Substitutions in an antibody Fv against a YdhG-like protein

The Fv covered a largely helical surface of a YdhG-like domain-containing protein from Ligilactobacillus. VL lay over the N-terminal helices, while VH reached across the following loop to a helix near the C terminus. The structures and binding effects described here came from computation, so they are presumably reasonable estimates, but none was measured.

Target sequence: MDQQVTEYIARIDDQDHQLIFHDLISWMLTEFPDLTLEYKWNQPMFTHHGTFIIGFSVATKHFTVAPEMRTFAHFLTQIEALKLKHGKKTFQIQFGKDIPYDLLREMINYTFDDKKDVTTFWDKRTIGE

Starting Fv: VH: QVQLQESGPGLVKPSETLSLTCTVSGFSKSNFNLHWVRQAPGKGLEWLGVISRRGSPHYNTPFTSRLTISVDTSKNQFSLKLSSVTAADTAVYYCARFSFLEEDHWGQGTLVTVSS VL: EIVLTQSPDFQSVTPKEKVTITCRASQSVLFSLHWYQQKPDQSPKLLIKHASRLLSGIPSRFSGSGSGTDFTLTINSLEAEDAATYYCQQIYNKQLTFGQGTKLEIK

Computed backbone of the complex, before any changes:
Amino acid sequence: MDQQVTEYIARIDDQDHQLIFHDLISWMLTEFPDLTLEYKWNQPMFTHHGTFIIGFSVATKHFTVAPEMRTFAHFLTQIEALKLKHGKKTFQIQFGKDIPYDLLREMINYTFDDKKDVTTFWDKRTIGE
Amino acid sequence: QVQLQESGPGLVKPSETLSLTCTVSGFSKSNFNLHWVRQAPGKGLEWLGVISRRGSPHYNTPFTSRLTISVDTSKNQFSLKLSSVTAADTAVYYCARFSFLEEDHWGQGTLVTVSS
Amino acid sequence: EIVLTQSPDFQSVTPKEKVTITCRASQSVLFSLHWYQQKPDQSPKLLIKHASRLLSGIPSRFSGSGSGTDFTLTINSLEAEDAATYYCQQIYNKQLTFGQGTKLEIK
């Protein structure tokens, strides 16, 4: 695990929240050996061969999941069905609620396939192209 | 319920290639990442590497030049090849699935002896 | 590489005694330290994950503690079936490592 990510997790004030977020990152590392854990823009994120896959950031009562727009749009119906609070391209998981591991797995697997030919860090393609 | 079974020759000559197969039965909705771990007689556990169903292996650094881990998704089979073996490669070889949300799954292990 | 060093390497113990095994990591792994039991001629069995979380079906006499670099596995009242070798494991980075093992024997 990146030392900056280790420090990021250690700075989480609530010990239960710290353990929950640590467990999420540990699950990601175990479930997706193909991904690289990085620390950029003051938050942990996962990349594959230099391309962004998914990012996470911690707030006081939740953590935010940040896919890219194409992945977000593809899963919006499932995000709404789970009643997860969301913005334009991010959604929130409240600390203390069940983490939707199946949704996260499907999102990441989708992103692997959807970005297989993308060579830039960010996906510059438009939705539906 | 997932079950893992190692198979392959129990005896390999020095300088040759050790070759093992791990056959997976049962169903899992996880990505199912397969690890190889070995244990020399009377010694501790040594992690060798992992492969995803996408066929992307990640190796323990000392083994990067000799170790190949692969997957045949059509047969639910994972393979390990270790080239240029010596007596130091004599060990019980395990395939394993680590799951930190649930229980681990380990094969029974298979002993491979490297001897002339 | 994160090196895990266990102590002791070997201990001869009497049933009903309390046994303590330590694991020291060469750098912080936060809570990503796991404990395995291996009985002779058997595959390893996960006992404790994330330093202190006892898996379902594992006897409550087993407990784990610690974070960062210093971790402890405790068996509060040893049973004869606990004679085994115990390993700590980290999966904190992509280079997984095990401790060298601690063998417990019954006197």

Numbering is sequential along each chain. Antibody residues are marked VH or VL, and unmarked residues belong to the target. Each variant was compared with the parent sequence, the best design up to that point.

The first variant had tyrosine in place of VH Asn31 and asparagine in place of VL Ile91, and the predicted outcome was a gain of affinity. The tyrosine kept the packing against Phe32 and Arg105, reached Glu31 and hydrogen bonded to Asp34. VL Ile91 had only grazed Thr30, whereas asparagine hydrogen bonded to both Ser26 and Thr30, natural partners for an amide. Either substitution could have supplied the gain, and both were carried forward.

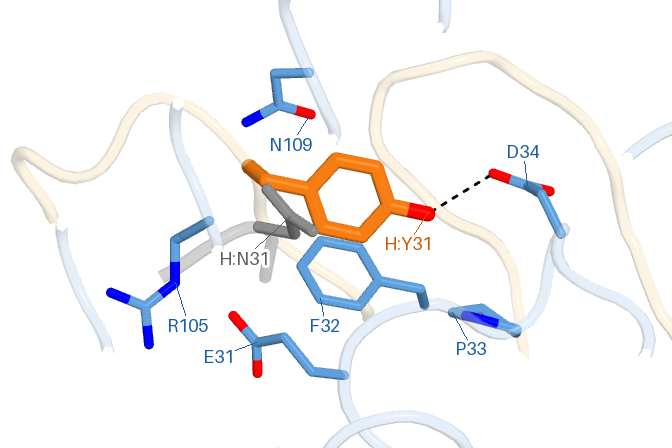
Tyrosine (orange) in place of VH Asn31 (gray), with target residues including Glu31, Phe32, Asp34 and Arg105 in blue. These views use one predicted model apiece and draw its polar contacts as dashes; the text counts only contacts that most of the models share.

Against the parent sequence, the variant with valine in place of VL Ser32 and tyrosine in place of VL Asn93 lost heavily on predicted affinity. Valine still touched His22 but had no hydroxyl to bond with it, while VL position 93 barely reached Met1 with either side chain. The missing hydrogen bond, along with others lost to Ser26 and Pro33, probably contributed.

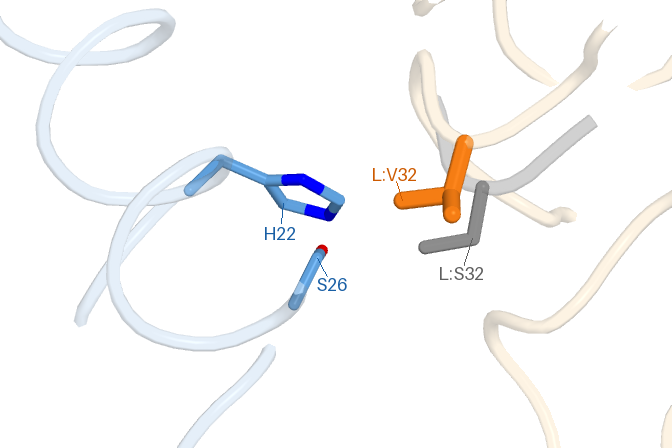
Valine in place of VL Ser32, beside target His22 and Ser26.

With arginine in place of VH Lys29 and tryptophan in place of VL Tyr92, modelled binding was higher. The tyrosine had mainly engaged Met1. Tryptophan preserved the hydrogen bond to Thr6 and settled against Ile9, His22, Ile25, Ser26 and Leu29, a largely nonpolar patch suited to a broad indole ring. The arginine made no lasting contact, giving up the lysine's salt bridge to Asp102 but also its proximity to the positive Arg105. The new packing seemed the likelier source of the gain, though neither change was tested alone. Both entered the parent sequence.

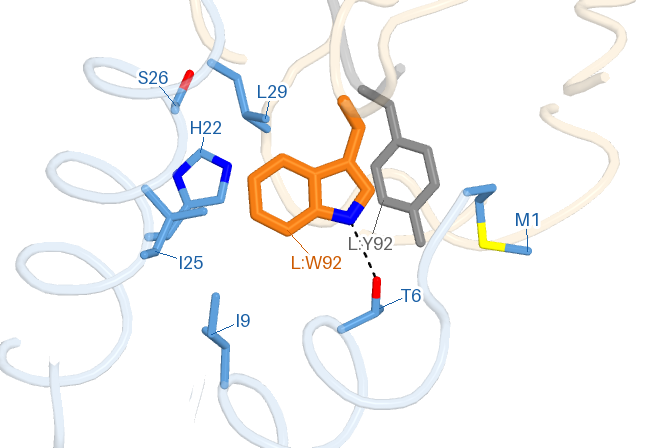
Tryptophan in place of VL Tyr92, with target Met1, Thr6, Ile9, His22, Ile25, Ser26 and Leu29.

Tyrosine in place of VH Arg54, with serine in place of VL Phe31, brought a large predicted loss of affinity. Tyrosine stayed against Phe112 but could not reproduce the salt bridge to Asp113. Serine made a backbone hydrogen bond to His22 but lacked the ring that had covered Leu19 and His22. VH Phe100 also shed much of its packing, so the damage may have had several sources.

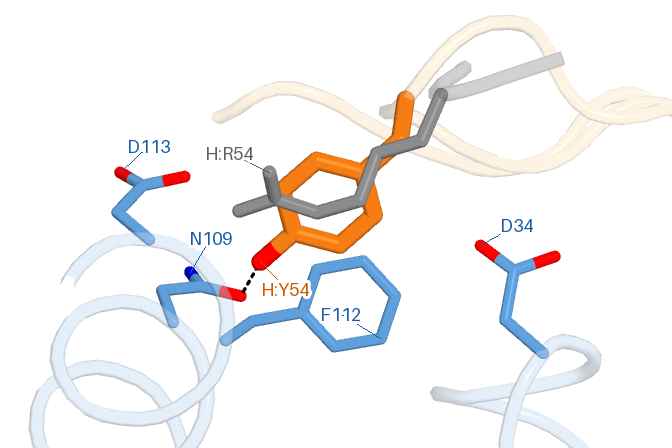
Tyrosine in place of VH Arg54, near target Asp34, Asn109, Phe112 and Asp113.

The variant with aspartate in place of VH Ser52 and leucine in place of VH Arg54 fell far behind the parent sequence in computed affinity. Where serine had hydrogen bonded to Asp34, aspartate set one carboxylate beside another. Leucine touched Phe112 but forfeited the Asp113 salt bridge. Both changes made this loop more negative, presumably a poor match for its acidic neighbors.

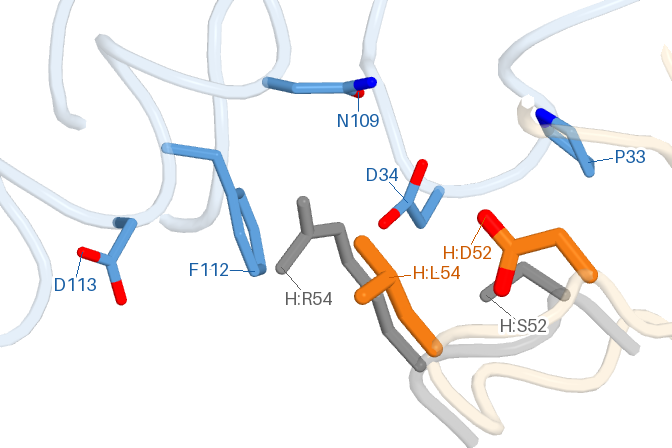
Aspartate in place of VH Ser52 and leucine in place of VH Arg54, with target Pro33, Asp34, Phe112 and Asp113.

For asparagine in place of VH Tyr31, predicted binding was higher, and this return to the starting residue was kept. By then the tyrosine only brushed Glu31, and asparagine held no steady contact. The benefit may have been indirect: VH Arg53 formed a salt bridge with Glu31, albeit near Arg105, and VH His58 hydrogen bonded to Asp34.

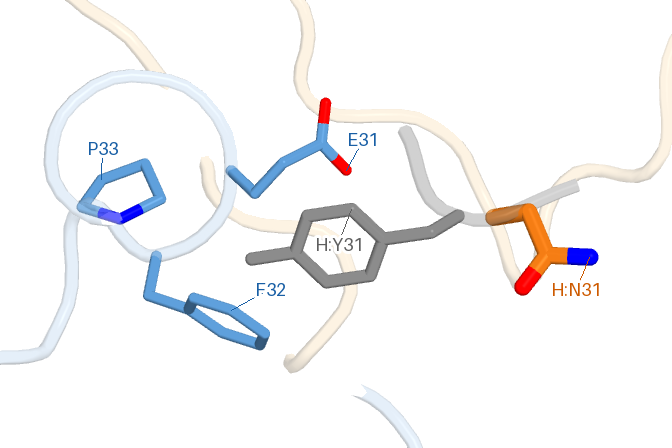
Asparagine in place of VH Tyr31, near target Glu31, Phe32 and Pro33.

Alanine in place of VH Asn33, with glutamine in place of VH Phe100, gave a predicted loss of affinity. Alanine still met Pro33 but dropped the hydrogen bonds to the backbone of Thr30 and Glu31. Glutamine lost the ring's contact with Asp23, retained the others and added hydrogen bonds to Ser26 and Thr30, leaving alanine the more plausible cause.

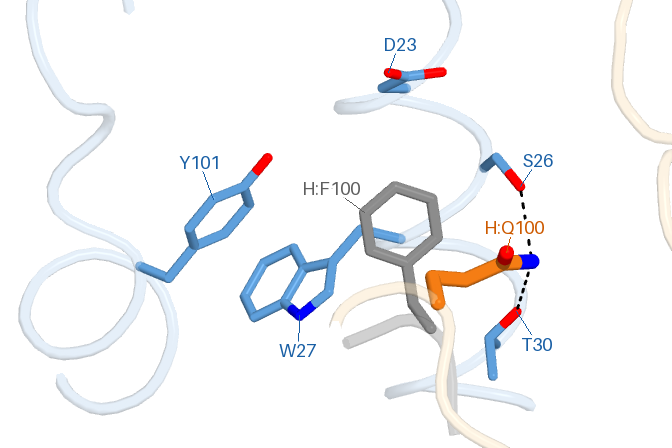
Glutamine in place of VH Phe100, with target Asp23, Ser26, Trp27 and Thr30.

The variant with histidine in place of VH Phe100 roughly tied on modelled affinity, and the parent sequence stood. The imidazole covered Asp23, Ser26, Trp27 and Thr30 as the phenyl ring had, and added a hydrogen bond to the Asp23 backbone. Losses elsewhere, including the bond from VL Asn91 to Thr30, may have offset it.

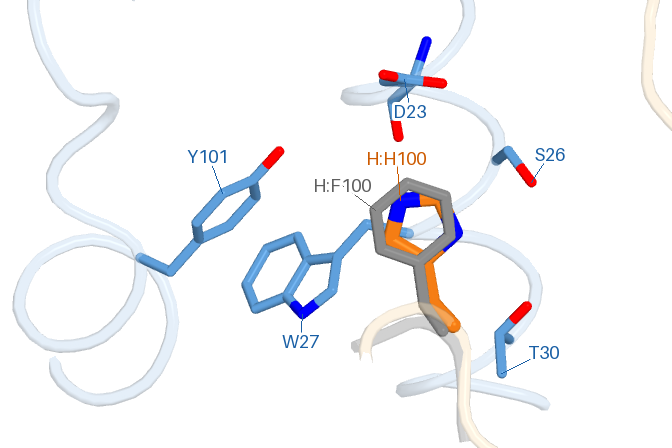
Histidine in place of VH Phe100, with target Asp23, Ser26, Trp27 and Thr30.

For threonine in place of VH Ser52 and tyrosine in place of VH Arg53, computed binding was lower. Threonine conserved the hydrogen bond to Asp34, but tyrosine found no lasting partner. Losing the arginine's salt bridge to Glu31 was a likely explanation.

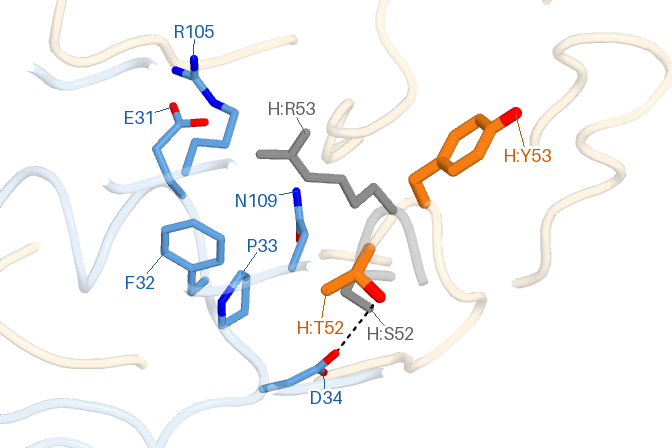
Threonine in place of VH Ser52 and tyrosine in place of VH Arg53, with target Glu31, Pro33, Asp34 and Arg105.

Valine in place of VH Phe100 left predicted affinity about unchanged, and phenylalanine was retained. Valine reached only Trp27 and Thr30, while VL His50 picked up contacts with His22 and Asp23. An aromatic ring was apparently dispensable here.

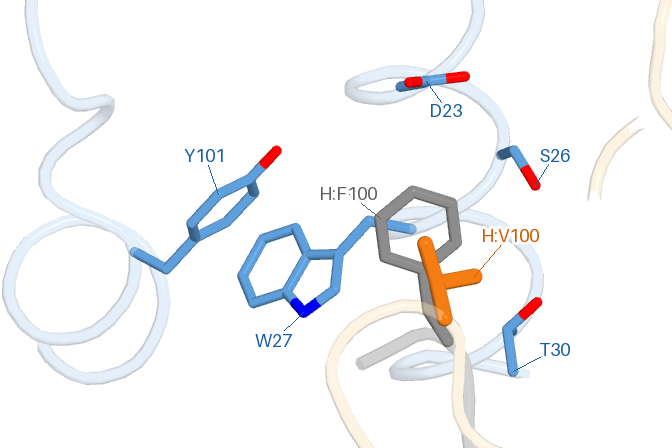
Valine in place of VH Phe100, with target Asp23, Ser26, Trp27 and Thr30.

The variant with tyrosine in place of VH Ser99 and phenylalanine in place of VL Val29 lost badly to the parent sequence on modelled affinity. Neither position did more than graze the target before or after, so their own contacts did not explain the result. The added bulk may have disturbed neighboring loops, since VL Trp92 slipped off Ile9 and Ser26.

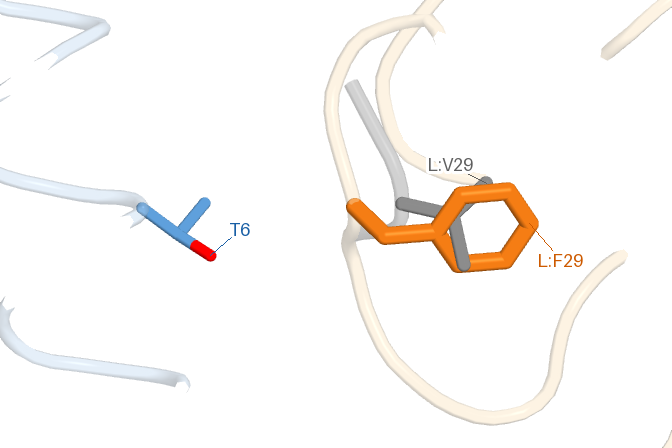
Phenylalanine in place of VL Val29, with target Thr6.

With isoleucine in place of VL Leu30 and serine in place of VL Trp92, predicted binding was much lower. Isoleucine kept Thr6 and His22 but lost Ile9. Serine made only a backbone hydrogen bond with Met1, and vacating the nonpolar patch under the indole was probably costly.

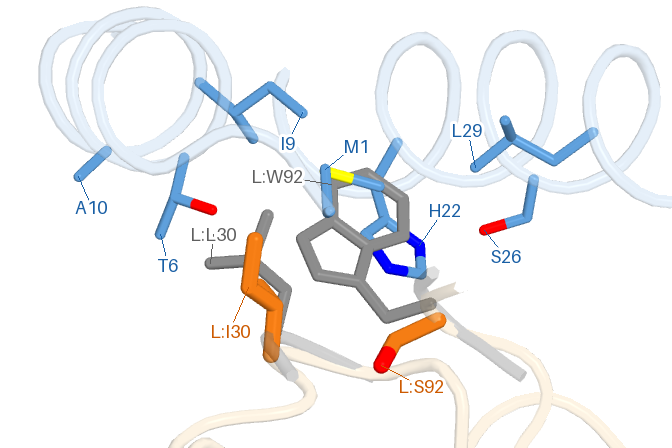
Serine in place of VL Trp92 and isoleucine in place of VL Leu30, with target Met1, Thr6, Ile9, His22 and Leu29.

Tryptophan in place of VH Phe100, with leucine in place of VL Ser32, produced a large computed loss of affinity. Tryptophan kept most of the phenylalanine's contacts, but leucine traded hydrogen bonds to His22 and Ser26 for packing against Ser26. VL Trp92 lost its hold on Thr6, Ile9 and His22, suggesting that the larger side chains crowded the interface.

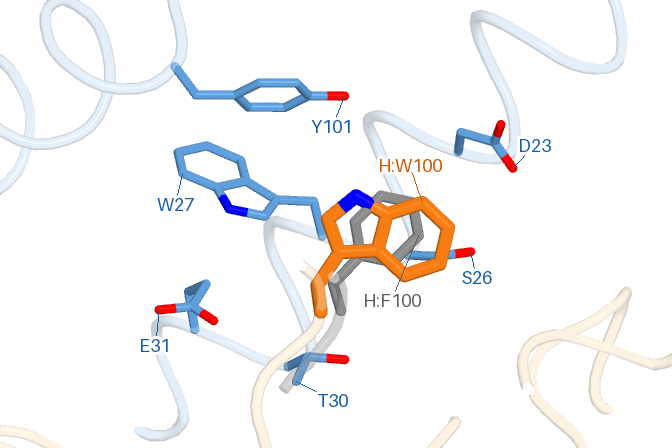
Tryptophan in place of VH Phe100, with target Asp23, Ser26, Trp27 and Thr30.

The variant with aspartate in place of VH Asn33 and tyrosine in place of VL Trp92 trailed far behind the parent sequence in predicted affinity. The complex could not be modelled reliably, so its contacts were unknown. Aspartate's side chain could not donate the amide's hydrogen bonds to the target backbone, and tyrosine had earlier missed the nonpolar patch, so either may have contributed.

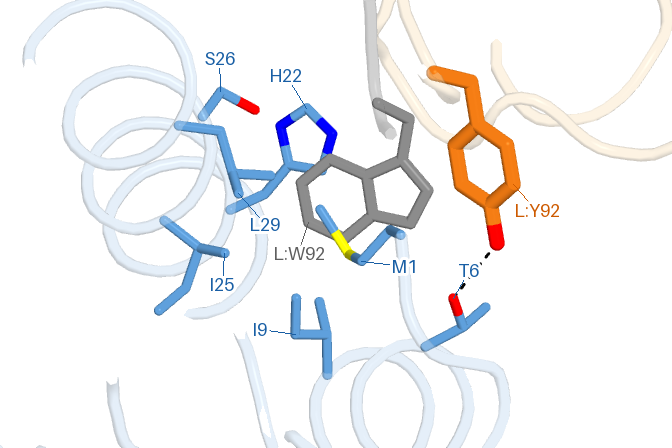
Tyrosine in place of VL Trp92, with target Thr6, Ile9, His22, Ile25, Ser26 and Leu29.

The best design was the sixth variant, which differed from the start by arginine in place of VH Lys29, asparagine in place of VL Ile91 and tryptophan in place of VL Tyr92. It was predicted to bind far better than the starting Fv, with a confidently modelled interface.

Final Fv: VH: QVQLQESGPGLVKPSETLSLTCTVSGFSRSNFNLHWVRQAPGKGLEWLGVISRRGSPHYNTPFTSRLTISVDTSKNQFSLKLSSVTAADTAVYYCARFSFLEEDHWGQGTLVTVSS VL: EIVLTQSPDFQSVTPKEKVTITCRASQSVLFSLHWYQQKPDQSPKLLIKHASRLLSGIPSRFSGSGSGTDFTLTINSLEAEDAATYYCQQNWNKQLTFGQGTKLEIK

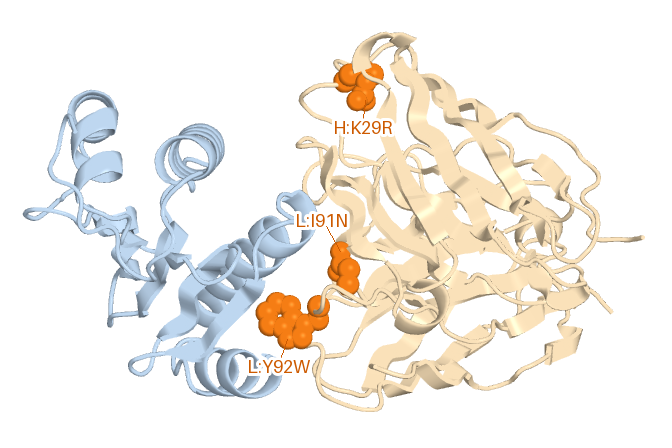
The final complex, with the target in pale blue, the Fv in pale orange and side chains that differ from the start as orange spheres.

Over the helices, the predictions favored tryptophan at VL 92 against Ile9, Ile25 and Leu29, flanked by nonpolar side chains at VL 30 and 31, with small hydrogen-bonding residues at VL 32 and 91 for His22, Ser26 and Thr30. Across the loop, they favored an amide at VH 33 for the target backbone, a hydroxyl at VH 52 for Asp34, and arginines at VH 53 and 54 for Glu31 and Asp113. VH 100 accepted phenylalanine, histidine or valine against Trp27 and Thr30. Although most substitutions came in pairs, leaving individual effects uncertain, the predictions argued against acidic residues at VH 33 or 52, removing either arginine, shrinking VL 92, making VL 32 nonpolar, and adding aromatic bulk at VH 31, VH 99 or VL 29.